Substitutions in a nanobody against a DUF3630 protein

The target was a DUF3630 domain-containing protein from Alteromonadaceae.

Target sequence: MQQLTTQSLTEALSLSDNGQLMINLPLPATPLAFTRLCEGLGKVFDQPPTELEWGADRAQARYLLPDMDLLLQAEWLCEAMWLTPSGYTQDYQNATEALQALLCRVANE

Starting nanobody sequence: QVQLVESGGGLVQAGGSLRLSCAASGADSSFELITWFRQAPGKEREFVAAVNLVLNVPTYLPSVKGRFTISRDNAKNTVYLQMSSLKPEDTAVYYCGGNKNWQLFVRSKFKYWGQGTQVTVSS

Predicted structure:
């Protein structure tokens, strides 16, 4: 089993032009692998995942950051995973601004 | 050769204003994201503001939101950071960094940096 590092997870993120943060990784094959992926992303965002939910063809989790709430969605039929801000502070005018701020913080080395 | 050059730093009293410039030059100077960072003595580099030049979306460190404004002049290929209501804690060397792919900028990291410009805010 390949280890999911903070660096590899961070490098898998890309900002879309429609206000989503794509996770460019293969979809997890098992519920445990999904949990491990969510925990790894929690280290990237410095907040643990919460509200992990499972369905037949989709899964989700949440991250409660100080300035935004993120909803992680995985859909096996679409073969995609992404994050969307389900809410953010009034300091941001839109989801794209919030996600750009998050990524700039994460990219800082 | 691609270069970023900061200018506009200096000494200013608290409550004052400065405008920093980040000018891009060179054969392949089409940046898609320009970001300002700052570094105070003995501290780690801190994100300040960024502008997505493709989507025209600015982003700010919360402690500077409302005081700092990022803007651009496409004709001069220059991004500005207008700093107002300056505080002593804003004292730092300010750097601009560039990324040529706004969607994958974390993967490519900020490889294009200026030399920095000193901002000193006296009480």

All structures and binding effects described here were computed rather than measured.

Round 1. Val57Ile/Trp102Ile/Val106Lys changed one CDR2 residue and two CDR3 residues of the starting nanobody, which had no reliable placement on the target and thus no assignable contacts. Predicted binding after these substitutions was reduced. The variant could not be placed either, leaving the loss unexplained, and the starting design remained the parent.

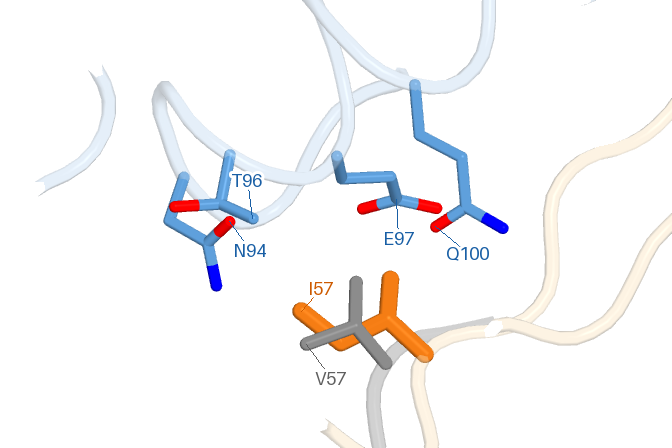
Val57Ile near target Thr96, Glu97 and Gln100, with the old side chain in gray, the new one in orange and target residues in blue. In every panel, a dashed line is a polar contact in that particular model; the discussion ignores those that don't recur across predictions.

Round 2. Val57Ile/Asn99Leu paired the same CDR2 substitution with a hydrophobic one in CDR3, again with no known contacts to start from. The change decreased the binder's predicted affinity. No dependable binding geometry emerged to suggest why, and the parent was kept.

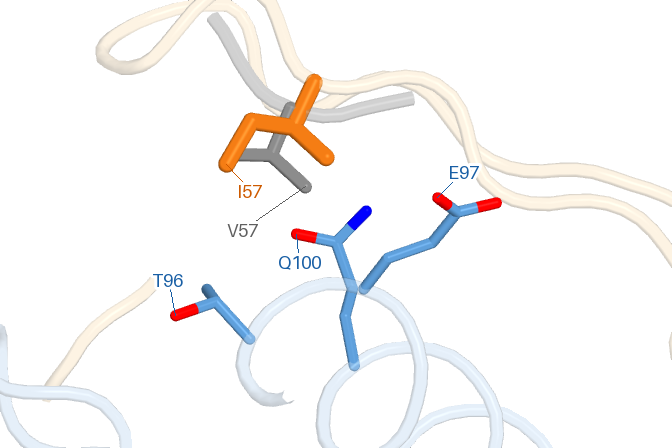
Val57Ile beside target Thr96, Glu97 and Gln100.

Round 3. Glu32Lys/Val57Ile/Leu104Val altered one residue in each CDR of the still unplaced parent. This combination was predicted to help binding, and it became the parent. In CDR1, Lys32 formed a salt bridge with target Asp17, which the former glutamate might have repelled. Ile57 lay against target Thr96, Glu97 and Gln100, with a backbone hydrogen bond to the last, while Val104 made no lasting contact. Charge complementarity was a plausible contributor, although it was not tested alone.

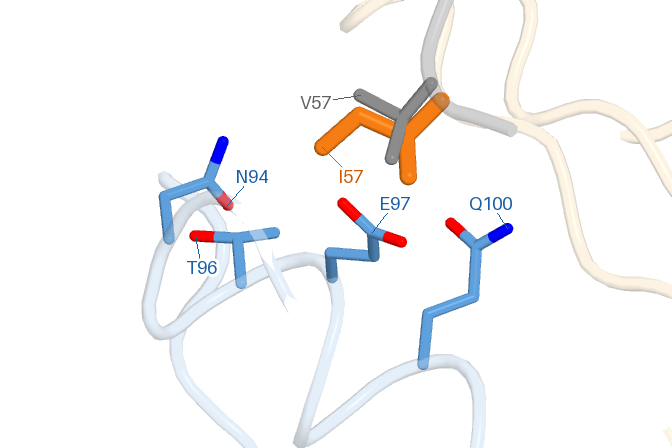
Val57Ile with target Asn94, Thr96, Glu97 and Gln100.

Round 4. Leu55Met/Ile57Gly/Arg107Pro replaced the isoleucine resting on target Thr96, Glu97 and Gln100. Binder Leu55 had only grazed target Asp17, Gly19 and Thr96, and binder Arg107 had brushed target Asn108. Modelled binding was sharply reduced, so the parent stayed. The variant had no reliable placement. Glycine probably removed useful packing and loosened CDR2, though proline could also have distorted CDR3.

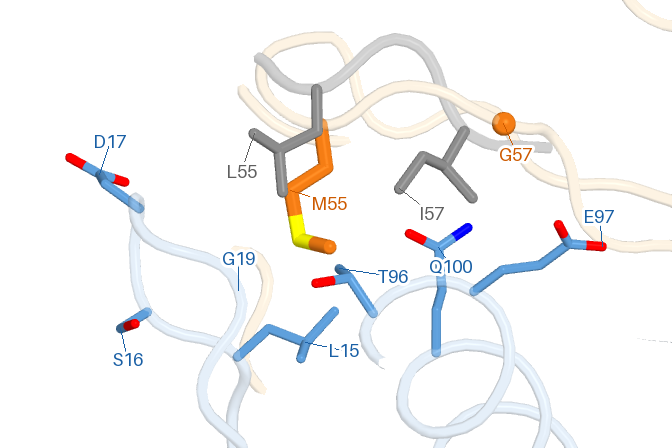
Ile57Gly and Leu55Met laid onto the parent's pose, near target Asp17, Gly19, Thr96, Glu97 and Gln100.

Round 5. Trp102Ile/Gln103Val/Val106Lys/Lys109Asn reworked CDR3. Trp102 had packed against target Leu15 and hydrogen-bonded to target Asp17, while Gln103 had rested on target Ser14. Binder Val106 had skimmed target Thr10, Glu11 and Ala107, and Lys109 had just reached that glutamate. The change greatly increased predicted affinity and was carried forward. Ile102 both packed against target Leu15 and formed a backbone-to-backbone hydrogen bond with it, Lys106 leaned on target Ala107, and Val103 and Asn109 made only light contact. Elsewhere, binder Val54 gained packing with target Asp17 and binder Val104 with target Thr10 and Leu13, while binder Phe47 and Thr59 lost theirs with target Asn108 and Ala101, respectively. A smaller residue at 102 may have let the loop settle along the target's strand. Two of these substitutions had been in the losing set of round 1, so context probably mattered.

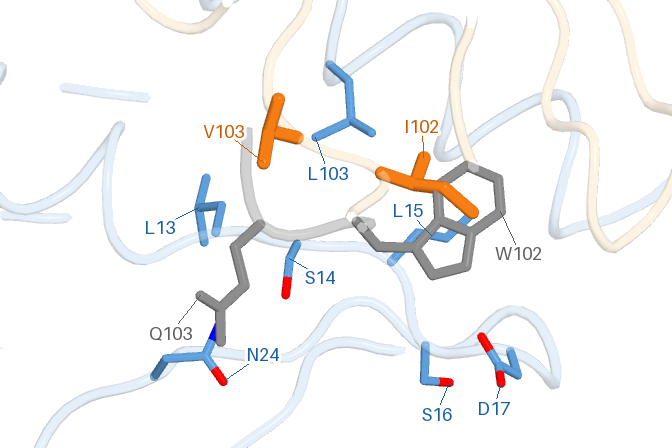
Trp102Ile and Gln103Val with target Leu13, Ser14, Leu15, Asp17 and Leu103.

Round 6. Ile34Met/Leu55Val changed a CDR1 residue without lasting target contact and a CDR2 leucine that by now rested on target Thr96. The pair helped binding in the prediction and joined the parent. Met34 stayed off the target, and Val55 only brushed the threonine. The contacts did not explain the gain.

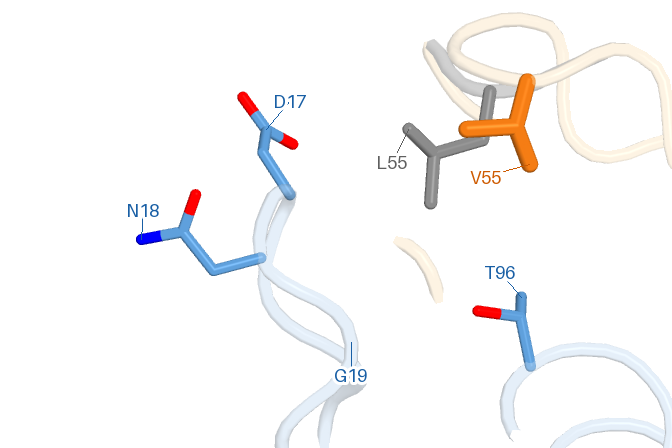
Leu55Val near target Asp17, Asn18, Gly19 and Thr96.

Round 7. Ile57Leu/Val104Phe altered two packing residues. Ile57 had covered target Thr96, Glu97 and Gln100, while Val104 had nestled among target Thr10, Leu13, Leu103, Val106 and Ala107. Predicted binding was greatly reduced, and the parent was retained. No trustworthy complex emerged. The aromatic ring may have been too bulky for the valine's site, though the altered branching at 57 could have contributed.

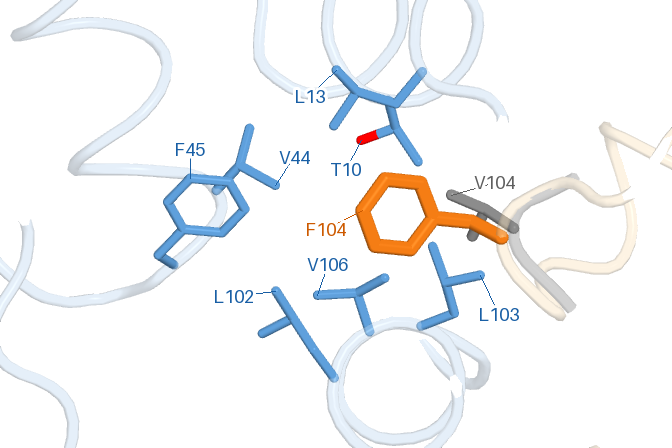
Val104Phe among target Thr10, Leu13, Leu103 and Val106.

Round 8. Asn56Asp/Asn101Arg put charges in place of two asparagines, in CDR2 and CDR3, neither in persistent contact with the target. The change increased computed affinity, and the variant became the parent. Arg101 hydrogen-bonded to target Ser14, whereas Asp56 found no partner on the target. Arginine's longer reach may have secured CDR3 against the strand, though the two effects were not separated.

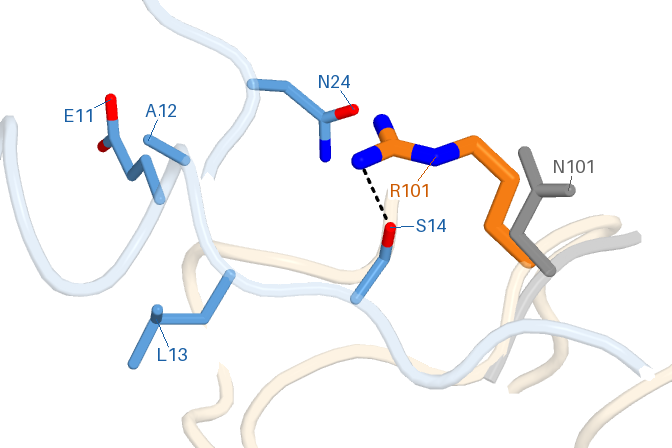
Asn101Arg near target Glu11, Leu13, Ser14 and Asn24.

Round 9. Asp28Thr/Val54Ser/Phe110Ile changed a residue in each CDR, of which only Val54 had engaged the target, by packing against its Asp17. The set made little difference to predicted binding and was not adopted. Ser54 hydrogen-bonded to that aspartate, while binder Phe105 lost its backbone hydrogen bond with target Leu103. Gains and losses may have cancelled.

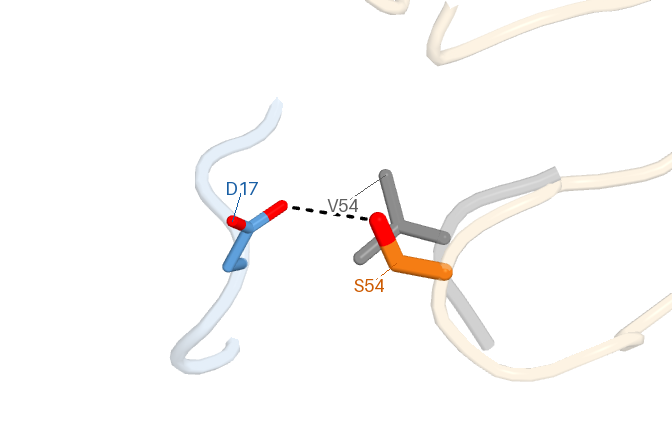
Val54Ser beside target Asp17.

Round 10. Asn99Leu/Arg107Lys replaced two CDR3 residues that had no sustained contact with the target. Predicted binding was essentially unchanged, and the parent stayed. Neither new side chain engaged the target, consistent with some tolerance away from the interface.

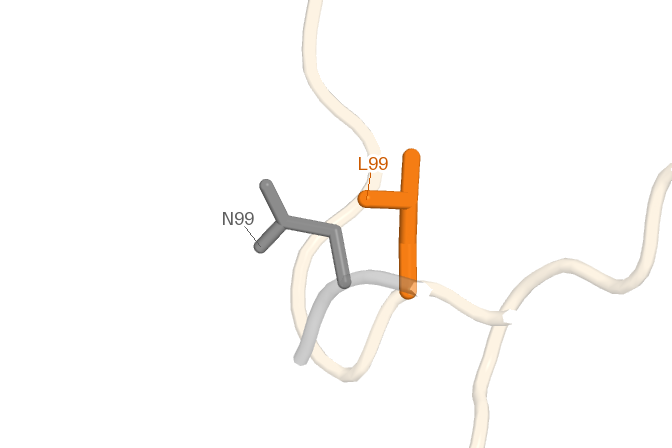
Asn99Leu, with no target residue close enough to be drawn.

Round 11. Ile102Leu/Val103Glu changed the CDR3 stretch where Ile102 had packed and paired backbones with target Leu15, and Val103 had lightly touched target Leu13, Ser14 and Leu103. The change strongly decreased predicted affinity and was dropped. The variant could not be positioned with confidence. A carboxylate near two target leucines may have been costly, and leucine at 102 lacked the beta branching that favors an extended backbone.

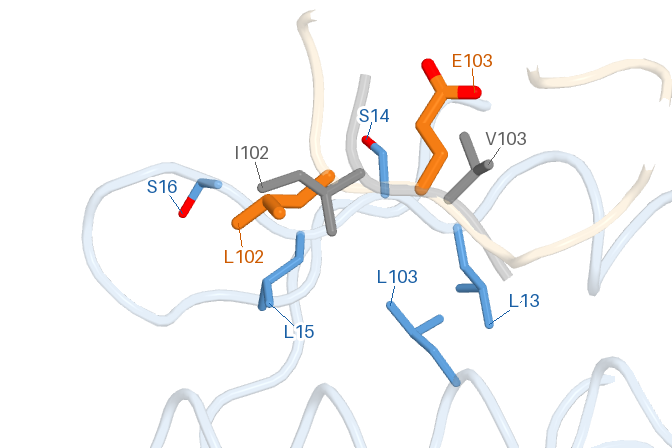
Ile102Leu and Val103Glu with target Leu13, Ser14, Leu15 and Leu103.

Round 12. Lys32Trp/Val54Ile/Phe105His replaced both binder residues that met target Asp17, along with a CDR3 phenylalanine that had lain across target Gln100, Leu103 and Cys104. The combination badly hurt modelled binding, leaving the parent in place. No reliable geometry remained. Tryptophan could not keep the salt bridge, and histidine offered a smaller, more polar ring to the target's helix, so either might have been responsible.

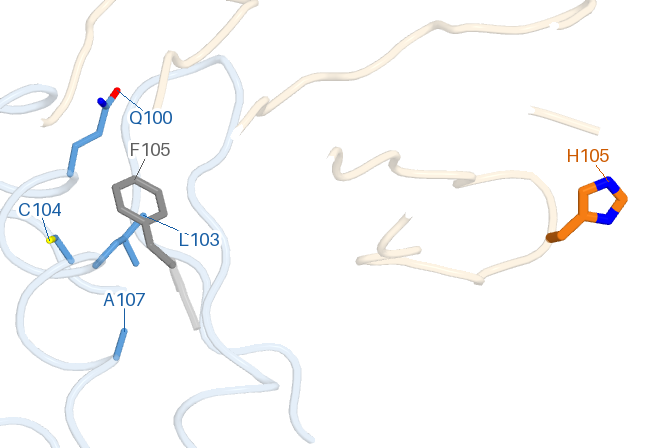
Phe105His laid onto the parent's pose, with target Gln100, Leu103, Cys104 and Ala107.

Round 13. Asn109Leu/Phe110Ile/Lys111Asp altered the end of CDR3, where only Asn109 had reached the target, grazing its Glu11. Predicted binding was improved, and all three substitutions entered the parent. Leu109 packed against that glutamate, perhaps along the nonpolar part of its side chain, while Ile110 and Asp111 made no lasting contact. The added packing may have helped, but so might the charge reversal at 111.

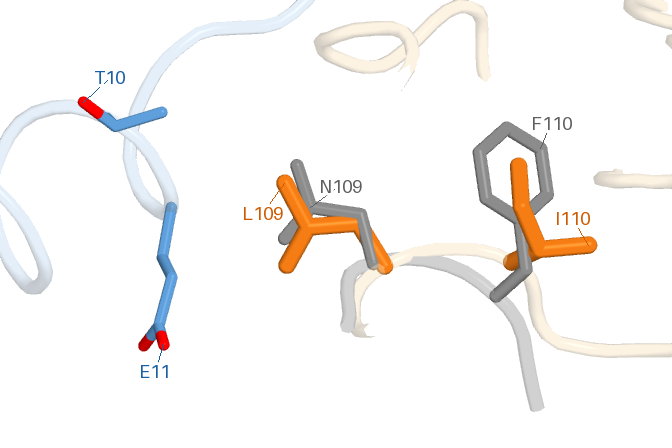
Asn109Leu and Phe110Ile near target Thr10 and Glu11.

Round 14. Ile102Trp/Val104Trp/Lys106Phe placed aromatic rings at CDR3 positions that had contacted target Leu15, the patch around target Leu13 and Leu103, and target Ala107, respectively. The change greatly decreased computed affinity and was discarded. The binder no longer had a dependable placement. Crowding was a likely cause, perhaps chiefly at 104, since an earlier parent had accommodated Trp102.

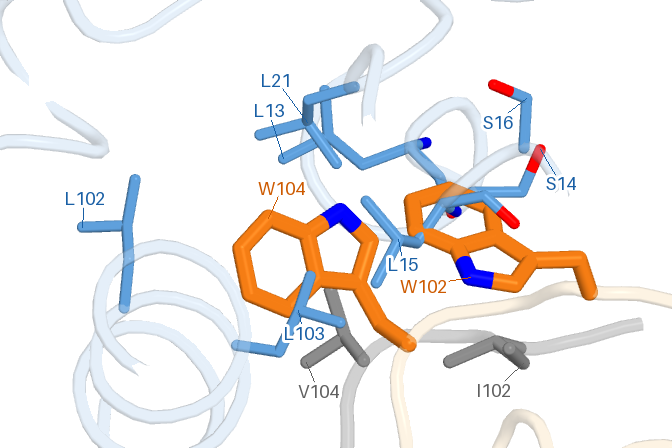
Val104Trp and Ile102Trp laid onto the parent's pose, with target Leu13, Leu15, Leu21 and Leu103.

Round 15. Ile57Leu/Ile102Leu/Val104Phe/Leu109Met exchanged hydrophobic residues that had rested, in order, on the target's helix around Gln100, its Leu15, its Leu13 and Leu103 patch, and its Glu11. The set was predicted to hurt binding severely, and the parent stayed. Both new leucines nevertheless kept their predecessors' contacts, and Met109 touched target Thr10 and Glu11. Binder Phe104 and Lys106 lost their packing with target Ala107, while binder Phe47 gained target Ala107 and Asn108 and binder Thr59 moved its packing from target Gln100 to Cys104. This suggested a shifted binder, possibly displaced by the larger ring at 104.

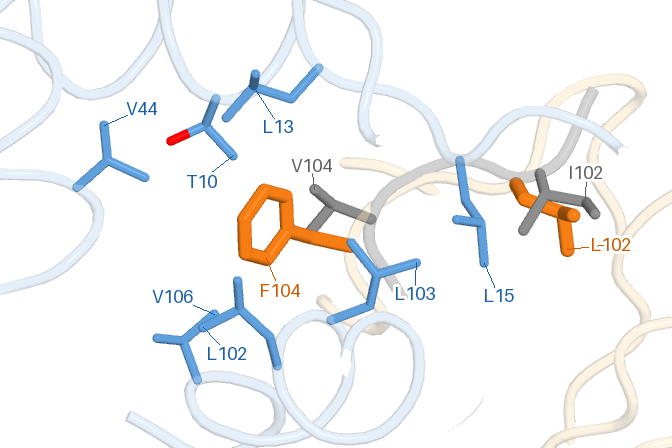
Val104Phe and Ile102Leu among target Thr10, Leu13, Leu15, Leu103 and Val106.

Round 16. Val55Gln/Val104Gly replaced one valine that had brushed target Thr96 and another that had filled the space among target Thr10, Leu13, Leu103, Val106 and Ala107. Predicted binding was much reduced, and neither substitution was kept. Gln55 packed against target Thr96 and hydrogen-bonded to the backbone of target Asp17. Gly104 retained only faint contacts, and neighboring Phe105 lost both its packing and its backbone bond with target Leu103. Emptying the hydrophobic site probably cost more than the glutamine could supply.

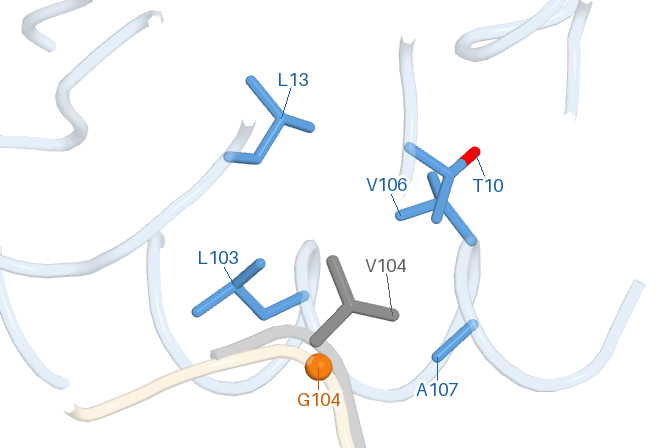
Val104Gly with target Thr10, Leu13, Leu103, Val106 and Ala107.

Round 17. Ile102Lys/Val104Gln/Phe105Met changed the CDR3 residues that had spanned the target from Leu13 and Leu15 on its strand to Leu103 and Cys104 on its helix. The change decreased predicted affinity, so the parent was retained. Lys102 made no lasting contact, Gln104 hydrogen-bonded to the backbone of target Thr10 and Leu13, and Met105 packed against target Leu103 and Cys104, with a backbone hydrogen bond to target Asn108. Binder Val103 took over the pairing with target Leu15, and Arg101 lost its bond to target Ser14. The loop appeared to have slipped, with new polar bonds perhaps partly offsetting the lost packing.

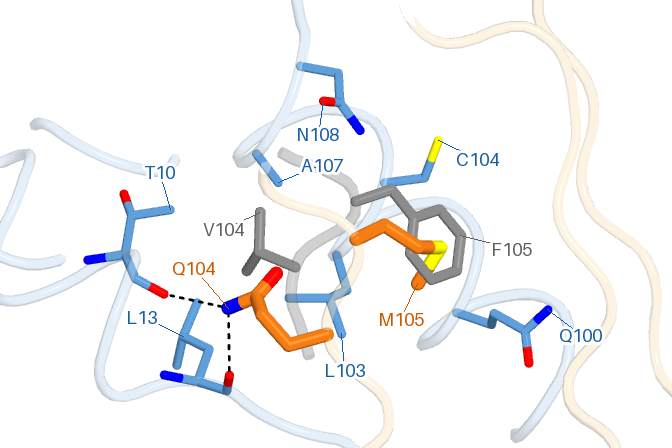
Val104Gln and Phe105Met with target Thr10, Leu13, Leu103, Cys104 and Asn108.

Round 18. Ile102Ser/Val104Leu shortened the side chain on target Leu15 and lengthened the one beside target Leu13 and Leu103. The pair greatly hurt predicted binding and was set aside. No credible placement remained. Serine probably gave up hydrophobic packing, while leucine, the starting residue at 104, may have fitted less well than valine.

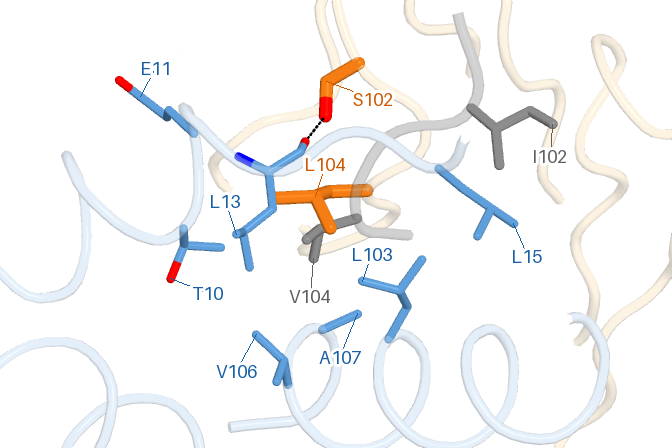
Val104Leu and Ile102Ser near target Thr10, Leu13, Leu15, Leu103 and Val106.

The best design overall came from round 13, with a confidently modelled interface and far better predicted binding than the start. It carried Glu32Lys/Ile34Met/Leu55Val/Asn56Asp/Val57Ile in CDR1 and CDR2, and Asn101Arg/Trp102Ile/Gln103Val/Leu104Val/Val106Lys/Lys109Leu/Phe110Ile/Lys111Asp in CDR3.

Final nanobody sequence: QVQLVESGGGLVQAGGSLRLSCAASGADSSFKLMTWFRQAPGKEREFVAAVNLVVDIPTYLPSVKGRFTISRDNAKNTVYLQMSSLKPEDTAVYYCGGNKRIVVFKRSLIDYWGQGTQVTVSS

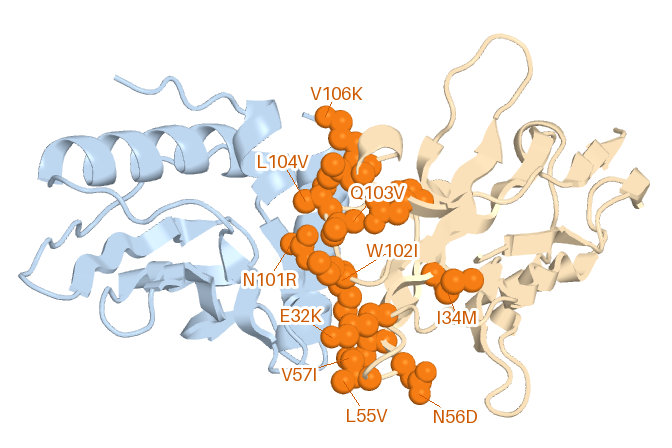
The whole final complex, with the target in pale blue, the binder in pale orange and side chains that differ from the start as orange spheres.

For this target, the predictions favored a closely fitted hydrophobic center in CDR3. Binder position 102 did best with isoleucine, packing and pairing backbones with target Leu15. Position 104 did best with a compact valine among target Thr10, Leu13, Leu103, Val106 and Ala107, and position 105 with phenylalanine across target Gln100, Leu103 and Cys104. Around them, binder Arg101, Lys106 and Leu109 reached target Ser14, Ala107 and Glu11, respectively.

Outside CDR3, the favored design met target Asp17 with a positive charge at binder position 32 and a small side chain at 54. Binder Ile57 covered target Thr96, Glu97 and Gln100, binder Asn52 and Thr59 hydrogen-bonded to that glutamine, and framework Phe47 rested on target Cys104.

Because substitutions always came in groups, preferences at single positions remained inferences. The predictions disfavored sets that enlarged, removed or made polar the side chain of binder Val104, replaced Ile57 or Ile102 even with leucine, put a negative charge at binder position 103, or gave up Lys32 or Phe105.